Researcher: The target is the large polyvalent protein associated domain-containing protein from Alistipes: MMYSVSTELYEEVVTRLAEAIGGGSYFSGSLTFDREGIECRLTASVIVYRRRESYPEGDRDAIADLVPVWWEFHTTGPEGEMLNDFTFSEVRALF

The starting antibody Fv is: VH: EVQLVQSGAEVKKPGESLKISCKGSGYDFTDYLIGWVRQMPGKGLEWMGIIIFDRLGTRYSPSFQGQVTISADKSITTAYLQWSSLKASDTAMYYCARAGIGDNLKYDHWGQGTLVTVSS VL: DIVMTQTPLSSPVTLGQPASISCRSSQSVEYIDGINFFYWLQQRPGQPPRLLIYEASKRESGVPDRFSGSGAGTDFTLKISRVEAEDVGVYYCMQFYDQLFTFGGGTKVEIK

Computed backbone of the complex, before any changes:
Amino acid sequence: MMYSVSTELYEEVVTRLAEAIGGGSYFSGSLTFDREGIECRLTASVIVYRRRESYPEGDRDAIADLVPVWWEFHTTGPEGEMLNDFTFSEVRALF
Amino acid sequence: EVQLVQSGAEVKKPGESLKISCKGSGYDFTDYLIGWVRQMPGKGLEWMGIIIFDRLGTRYSPSFQGQVTISADKSITTAYLQWSSLKASDTAMYYCARAGIGDNLKYDHWGQGTLVTVSS
Amino acid sequence: DIVMTQTPLSSPVTLGQPASISCRSSQSVEYIDGINFFYWLQQRPGQPPRLLIYEASKRESGVPDRFSGSGAGTDFTLKISRVEAEDVGVYYCMQFYDQLFTFGGGTKVEIK
């Protein structure tokens, strides 16, 4: 049975990944978190592209794109690991 | 000096196993991946897959998934390509190449190639 | 999977004349800001491949300025402004998208 990754789960991945990337130009690591009884683990190596954005409160460098050199996403329920339909392109679309 | 030195040519029979190597030197291997490329006699280049030394993660071309194993030994900065059971159709030149995994994702250095001949 | 189609398959060229090689991808591979992980490689007879162009149009260090790359989206071109004898060989396009590299079928450049 395939675990269907929700929009809300993608949004949580984006939030956690952005926090882990911080100000870097490259990220390599793993993120593990629990969501509604499902253990989620993203392991990724990504190149980070940024764009200077102007706001009334000042300029900042925001993530403009992520280039996935490597990724894997694992979902583990009470009865063990489940296949899932995660794609990194959905993560990229939310930045 | 950046170098990728591959193991020597191999002459094998169908059904035999084989592991060929690609040793890197002269750079920080944790910032790079190693890719493997096949070139059958008289044919073009085919990308087989990669290994990232940092996490030893692998990715395979769909055409080669399950056909070969890519691995590495970080302690000697060496990547490997291996077959559990060679076929005559595995006769080819095999190249390794490195690519940076930061802002320089490009195959900028190549090994000299390893010729593998599989015949009855 | 992405399919890369090169044309022509063979390009016989008179010394000193231009050559043009085309590569078409079955899928656009641009990232945000128009960034392309698209490459041109050269393989001289009996040698390993050599990187010529990366990011569609950037020359690798040590590559002569007679080589130029252009294109975006699905259509890319390698041009040699004046073919020299040392340019004989097979040229491959390649691209990177979502963890995978894909080669084109190759174009042979030869002197006629």

Modeller: Every structure and outcome here comes from prediction rather than measurement.

Researcher: Numbering the antibody's heavy chain (HC) and light chain (LC) each sequentially, what does HC R55K in CDR-H2 do?

Modeller: It is predicted to weaken binding. HC Arg55 rests against target Gly29, whereas the lysine variant cannot be placed reliably. Keeping the positive charge is apparently not enough.

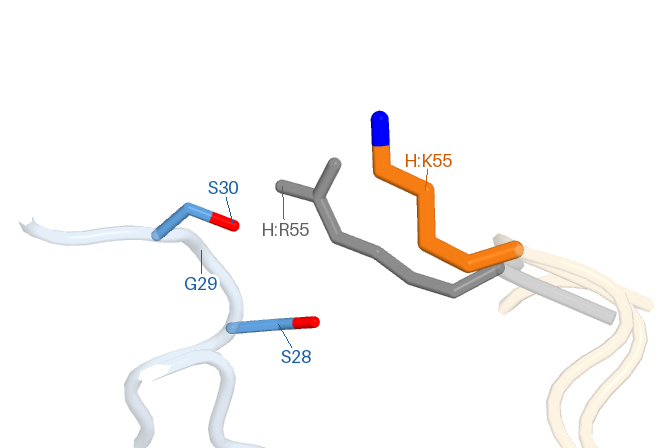
HC R55K is overlaid on the reference pose, with the old side chain gray, the new one orange and target Ser28, Gly29 and Ser30 blue. These views use one predicted model apiece and draw its polar contacts as dashes; the text counts only contacts that most of the models share.

Researcher: And HC G57P, in the same loop?

Modeller: This variant underperforms in silico. HC Gly57 grazes target Trp70, and with proline the binding arrangement is uncertain. Proline's ring may forbid a backbone shape that glycine allows.

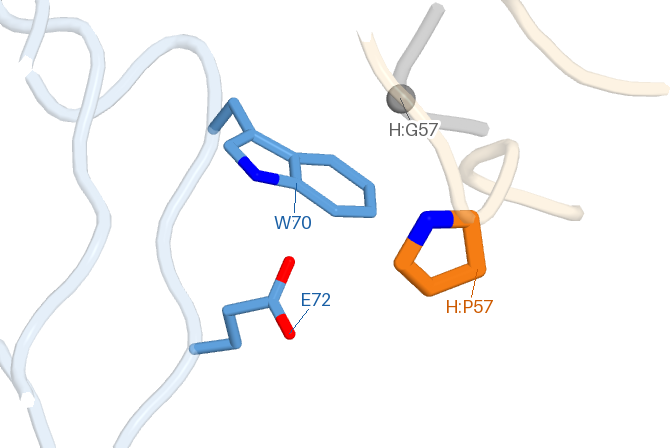
HC G57P is overlaid on the reference pose beside target Trp70 and Glu72.

Researcher: What about LC F96W in CDR-L3?

Modeller: Predicted binding is about the same, so the starting design remains the reference. Phenylalanine only brushes target Val67, Pro68 and Val69, while the larger tryptophan packs against all three. Elsewhere, HC Arg55 gains hydrogen bonds to target Ser28 and Ser45, but HC Asp54 loses its bond to that Ser28 and HC Leu105 leaves target Ile47. Gains and losses may cancel.

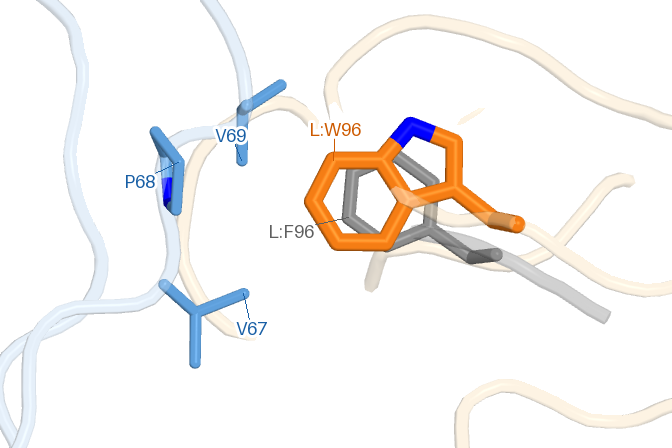
LC F96W is shown with target Val67, Pro68 and Val69.

Researcher: How does LC D98N, also in CDR-L3, fare?

Modeller: It is less likely to bind, by the model. LC Asp98 hydrogen-bonds to target Trp71, and the asparagine variant has no dependable placement. The neutral amide may be a poorer partner than the carboxylate.

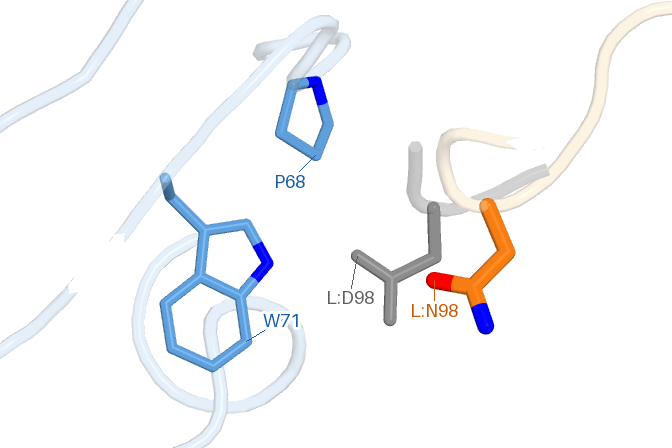
LC D98N is shown with target Pro68 and Trp71.

Researcher: What happens with HC R55I?

Modeller: The modelled interface improves, and this variant becomes the reference. Where arginine lay against target Gly29, isoleucine meets target Thr43 and Trp70. Given the lysine result, the position seems to favor compact hydrophobic packing over a flexible, charged side chain.

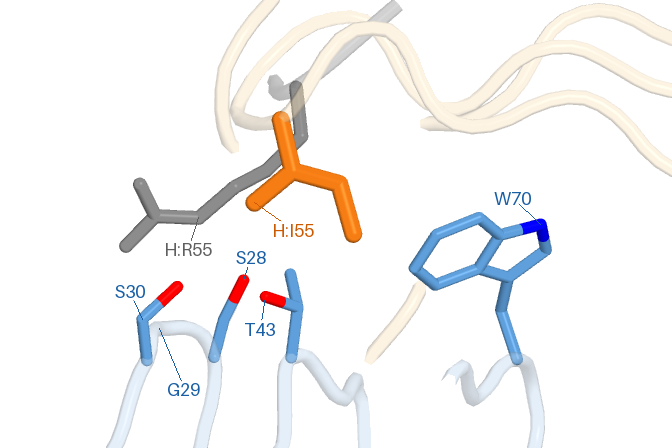
HC R55I is shown with target Ser28, Gly29, Ser30, Thr43 and Trp70.

Researcher: And LC E30W in CDR-L1?

Modeller: It outperforms the reference in silico and is carried forward. Glutamate has no steady contact, but tryptophan lies against target Val67 and Pro68. LC Ile32 also reaches that valine and LC Asp33 meets target Tyr49, while LC Tyr31 gives up target Asp65, Val67 and Arg92. Covering the nonpolar patch with a broad ring plausibly outweighs that loss.

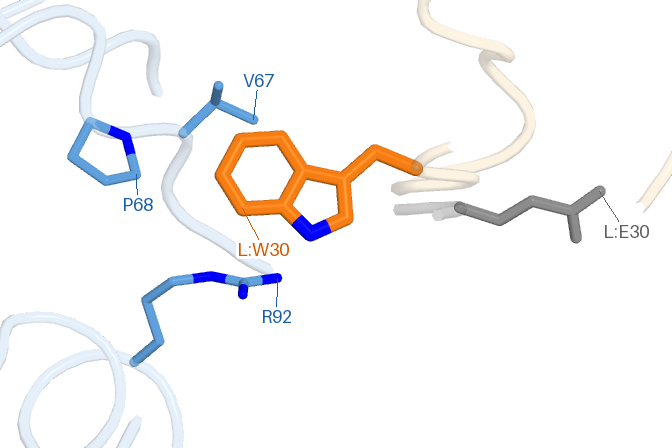
LC E30W is shown with target Val67, Pro68 and Arg92.

Researcher: What does HC R59W do in CDR-H2?

Modeller: The modelled interface deteriorates sharply. HC Arg59 lies along target Trp70 and hydrogen-bonds to the backbone of target Trp71. With tryptophan, no trustworthy complex emerges, perhaps because a rigid double ring cannot follow arginine's slender path.

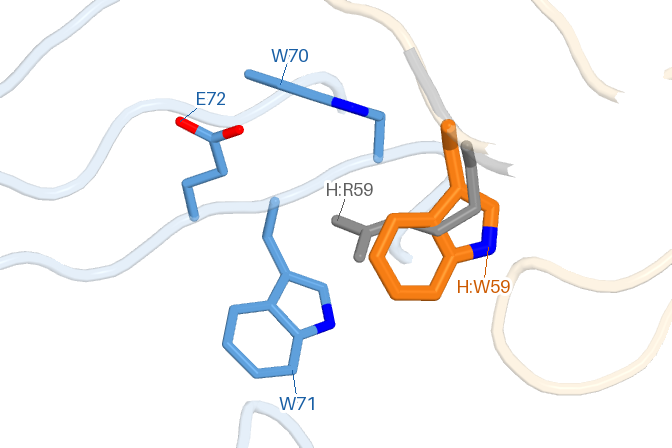
HC R59W is shown with target Trp70, Trp71 and Glu72.

Researcher: How about LC Q99L in CDR-L3?

Modeller: It is predicted to weaken binding greatly. LC Gln99 contacts target Trp70 and Trp71 and hydrogen-bonds to the latter's backbone. Leucine's side chain cannot form that bond, which may be why the model finds no convincing fit.

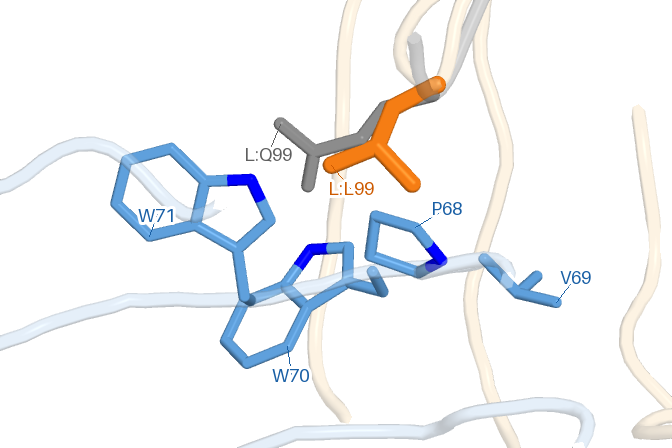
LC Q99L is overlaid on the reference pose beside target Pro68, Val69, Trp70 and Trp71.

Researcher: And HC R59F?

Modeller: By the model, this variant is far less likely to bind. Arginine's contacts with target Trp70 and Trp71 give way to an uncertain arrangement. As with tryptophan, an aromatic ring seems to be the wrong shape for this space.

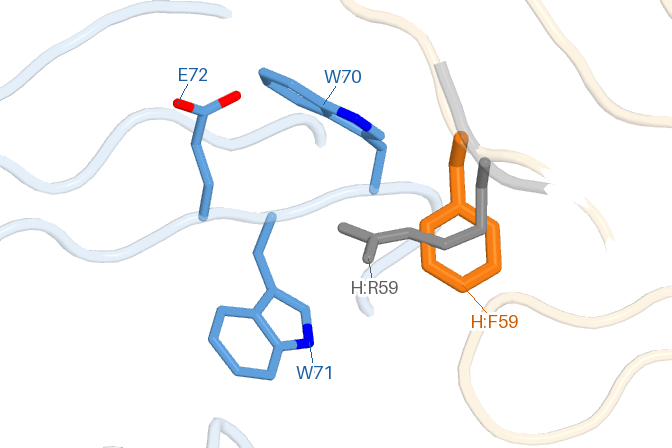
HC R59F is shown with target Trp70, Trp71 and Glu72.

Researcher: What comes of HC L105F in CDR-H3?

Modeller: It underperforms badly in silico. HC Leu105 nestles against target Ile47 and Val69, and the phenylalanine variant cannot be positioned with confidence. Both residues are hydrophobic, so the likely problem is the ring's size or flatness.

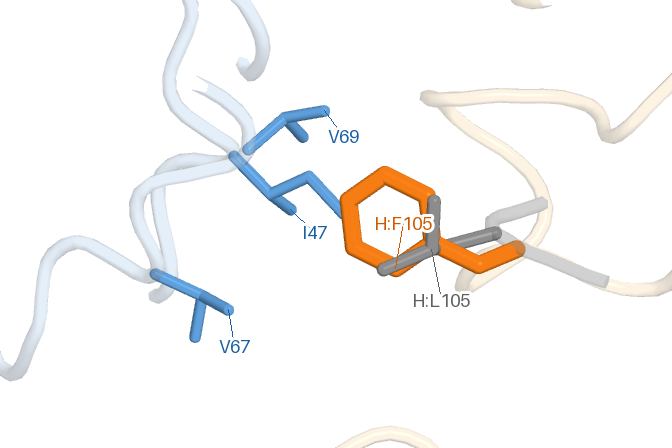
HC L105F is shown with target Ile47, Val67 and Val69.

Researcher: What about LC I32E in CDR-L1?

Modeller: Binding is predicted to weaken severely. LC Ile32 sits against target Tyr49, Asp65 and Val67, while glutamate leaves the complex unresolved. It probably sacrifices nonpolar packing and brings a negative charge close to that aspartate.

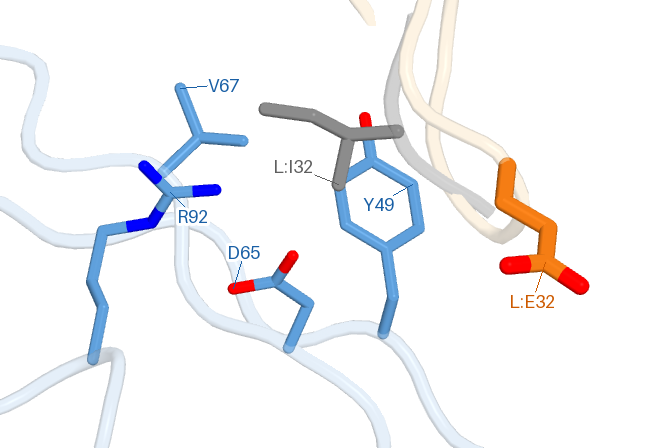
LC I32E is overlaid on the reference pose beside target Tyr49, Asp65, Val67 and Arg92.

Researcher: How does HC G57F fare?

Modeller: The modelled interface deteriorates greatly. Glycine only skims target Trp70, and phenylalanine yields no reliable arrangement. Together with proline, this suggests that the loop needs glycine's small size or backbone freedom.

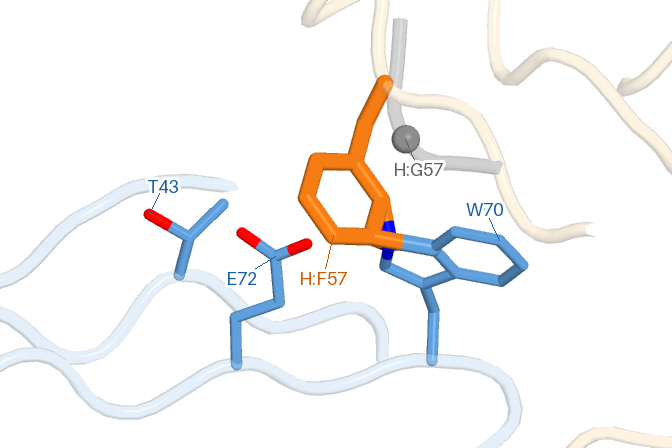
HC G57F is shown with target Thr43, Trp70 and Glu72.

Researcher: And HC R59M?

Modeller: It performs about level with the reference in silico, so arginine stays. Methionine keeps the packing against target Trp70 without the backbone bond to target Trp71, and LC Gln99 picks up target Val69. Set against the two aromatic variants, this implies that a slim, flexible chain matters more here than the charge or hydrogen bond.

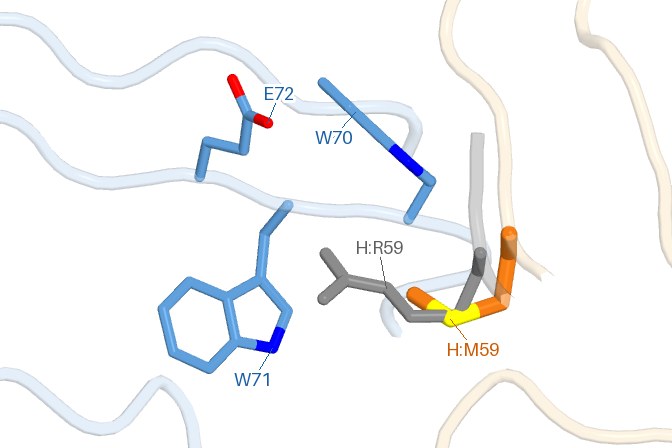
HC R59M is shown with target Trp70, Trp71 and Glu72.

Researcher: What does LC D33E do in CDR-L1?

Modeller: It is predicted to strengthen binding and becomes the reference. By this stage LC Asp33 only contacts target Tyr49, lacking the salt bridge to target Arg51 that it makes in the starting design. Glutamate keeps the tyrosine contact, adds target Ala64 and restores the bridge. Its extra reach appears to be worth sitting near the like-charged target Asp65.

Shifts elsewhere may contribute too. HC Asp31 meets target Tyr26, HC Ile52 meets target Ser45, and HC Asp54 trades its hydrogen bond with target Ser28 for packing.

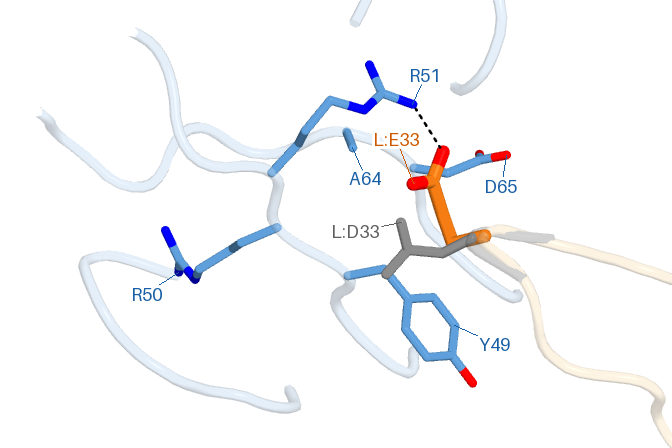
LC D33E is shown with target Tyr49, Arg50, Arg51, Ala64 and Asp65.

Researcher: How about LC F96V?

Modeller: The model makes this variant much less likely to bind. In the current reference, LC Phe96 presses against target Val69, whereas valine has no steady contact. HC Ile52 and HC Ile55 also lose target Ser45 and Thr43, respectively, and HC Asn104 loses its hydrogen bond to target Tyr49. Since tryptophan is tolerated in the starting design, a large ring here may support the wider interface.

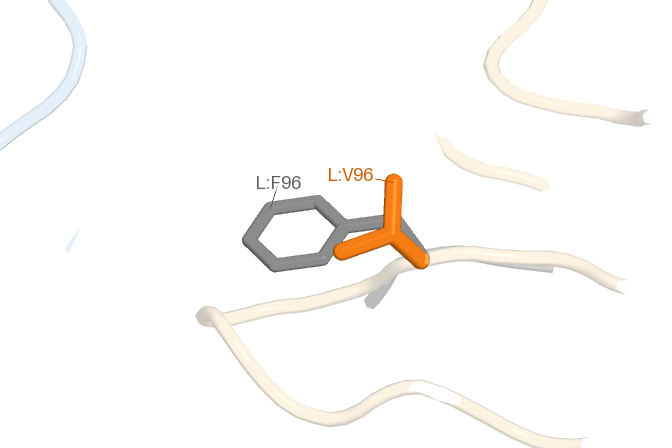
LC F96V is shown with the old binder overlaid on the new pose and no target residue near enough to draw.

Researcher: Which design is best overall?

Modeller: The one combining HC R55I, LC E30W and LC D33E. With these three substitutions it far outperforms the starting design in silico, and its interface is predicted with confidence.

Its sequence is: VH: EVQLVQSGAEVKKPGESLKISCKGSGYDFTDYLIGWVRQMPGKGLEWMGIIIFDILGTRYSPSFQGQVTISADKSITTAYLQWSSLKASDTAMYYCARAGIGDNLKYDHWGQGTLVTVSS VL: DIVMTQTPLSSPVTLGQPASISCRSSQSVWYIEGINFFYWLQQRPGQPPRLLIYEASKRESGVPDRFSGSGAGTDFTLKISRVEAEDVGVYYCMQFYDQLFTFGGGTKVEIK

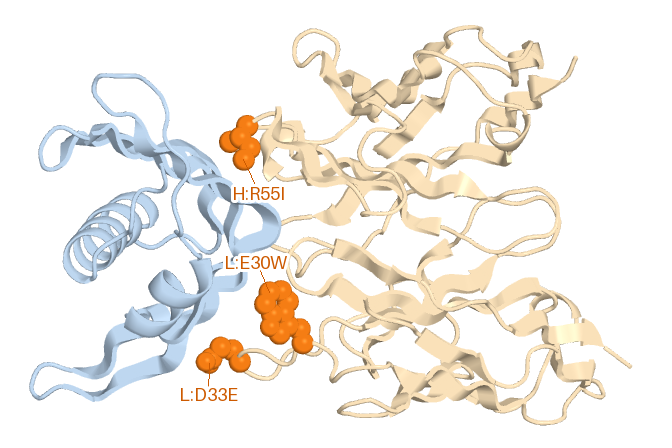
The whole final complex has the target in pale blue and the binder in pale orange, with the HC R55I, LC E30W and LC D33E side chains as orange spheres.

Researcher: What does this target want from a binder?

Modeller: The predictions favor closely fitted, largely hydrophobic contact across its strands. Target Trp70 is a hub, surrounded by HC Ile52, Ile55 and Arg59 and by LC Gln99. They favor a branched hydrophobic residue at HC 55, a slender arginine or methionine at HC 59, and glutamine at LC 99 to bond with the backbone of target Trp71.

The nonpolar stretch of target Ile47, Val67, Pro68 and Val69 suits leucine at HC 105, isoleucine at LC 32 and large aromatic rings at LC 30 and LC 96. Beside it, LC Ile35, LC Phe37 and HC Asn104 gather around target Tyr49, and glutamate at LC 33 is long enough to reach target Arg51.

The predictions argue against aromatic rings at HC 59 or HC 105, proline or bulk in place of HC Gly57, and lysine at HC 55. They also disfavor an acid at LC 32, a small side chain at LC 96, asparagine in place of LC Asp98, and trading the amide of LC Gln99 for a purely hydrophobic group.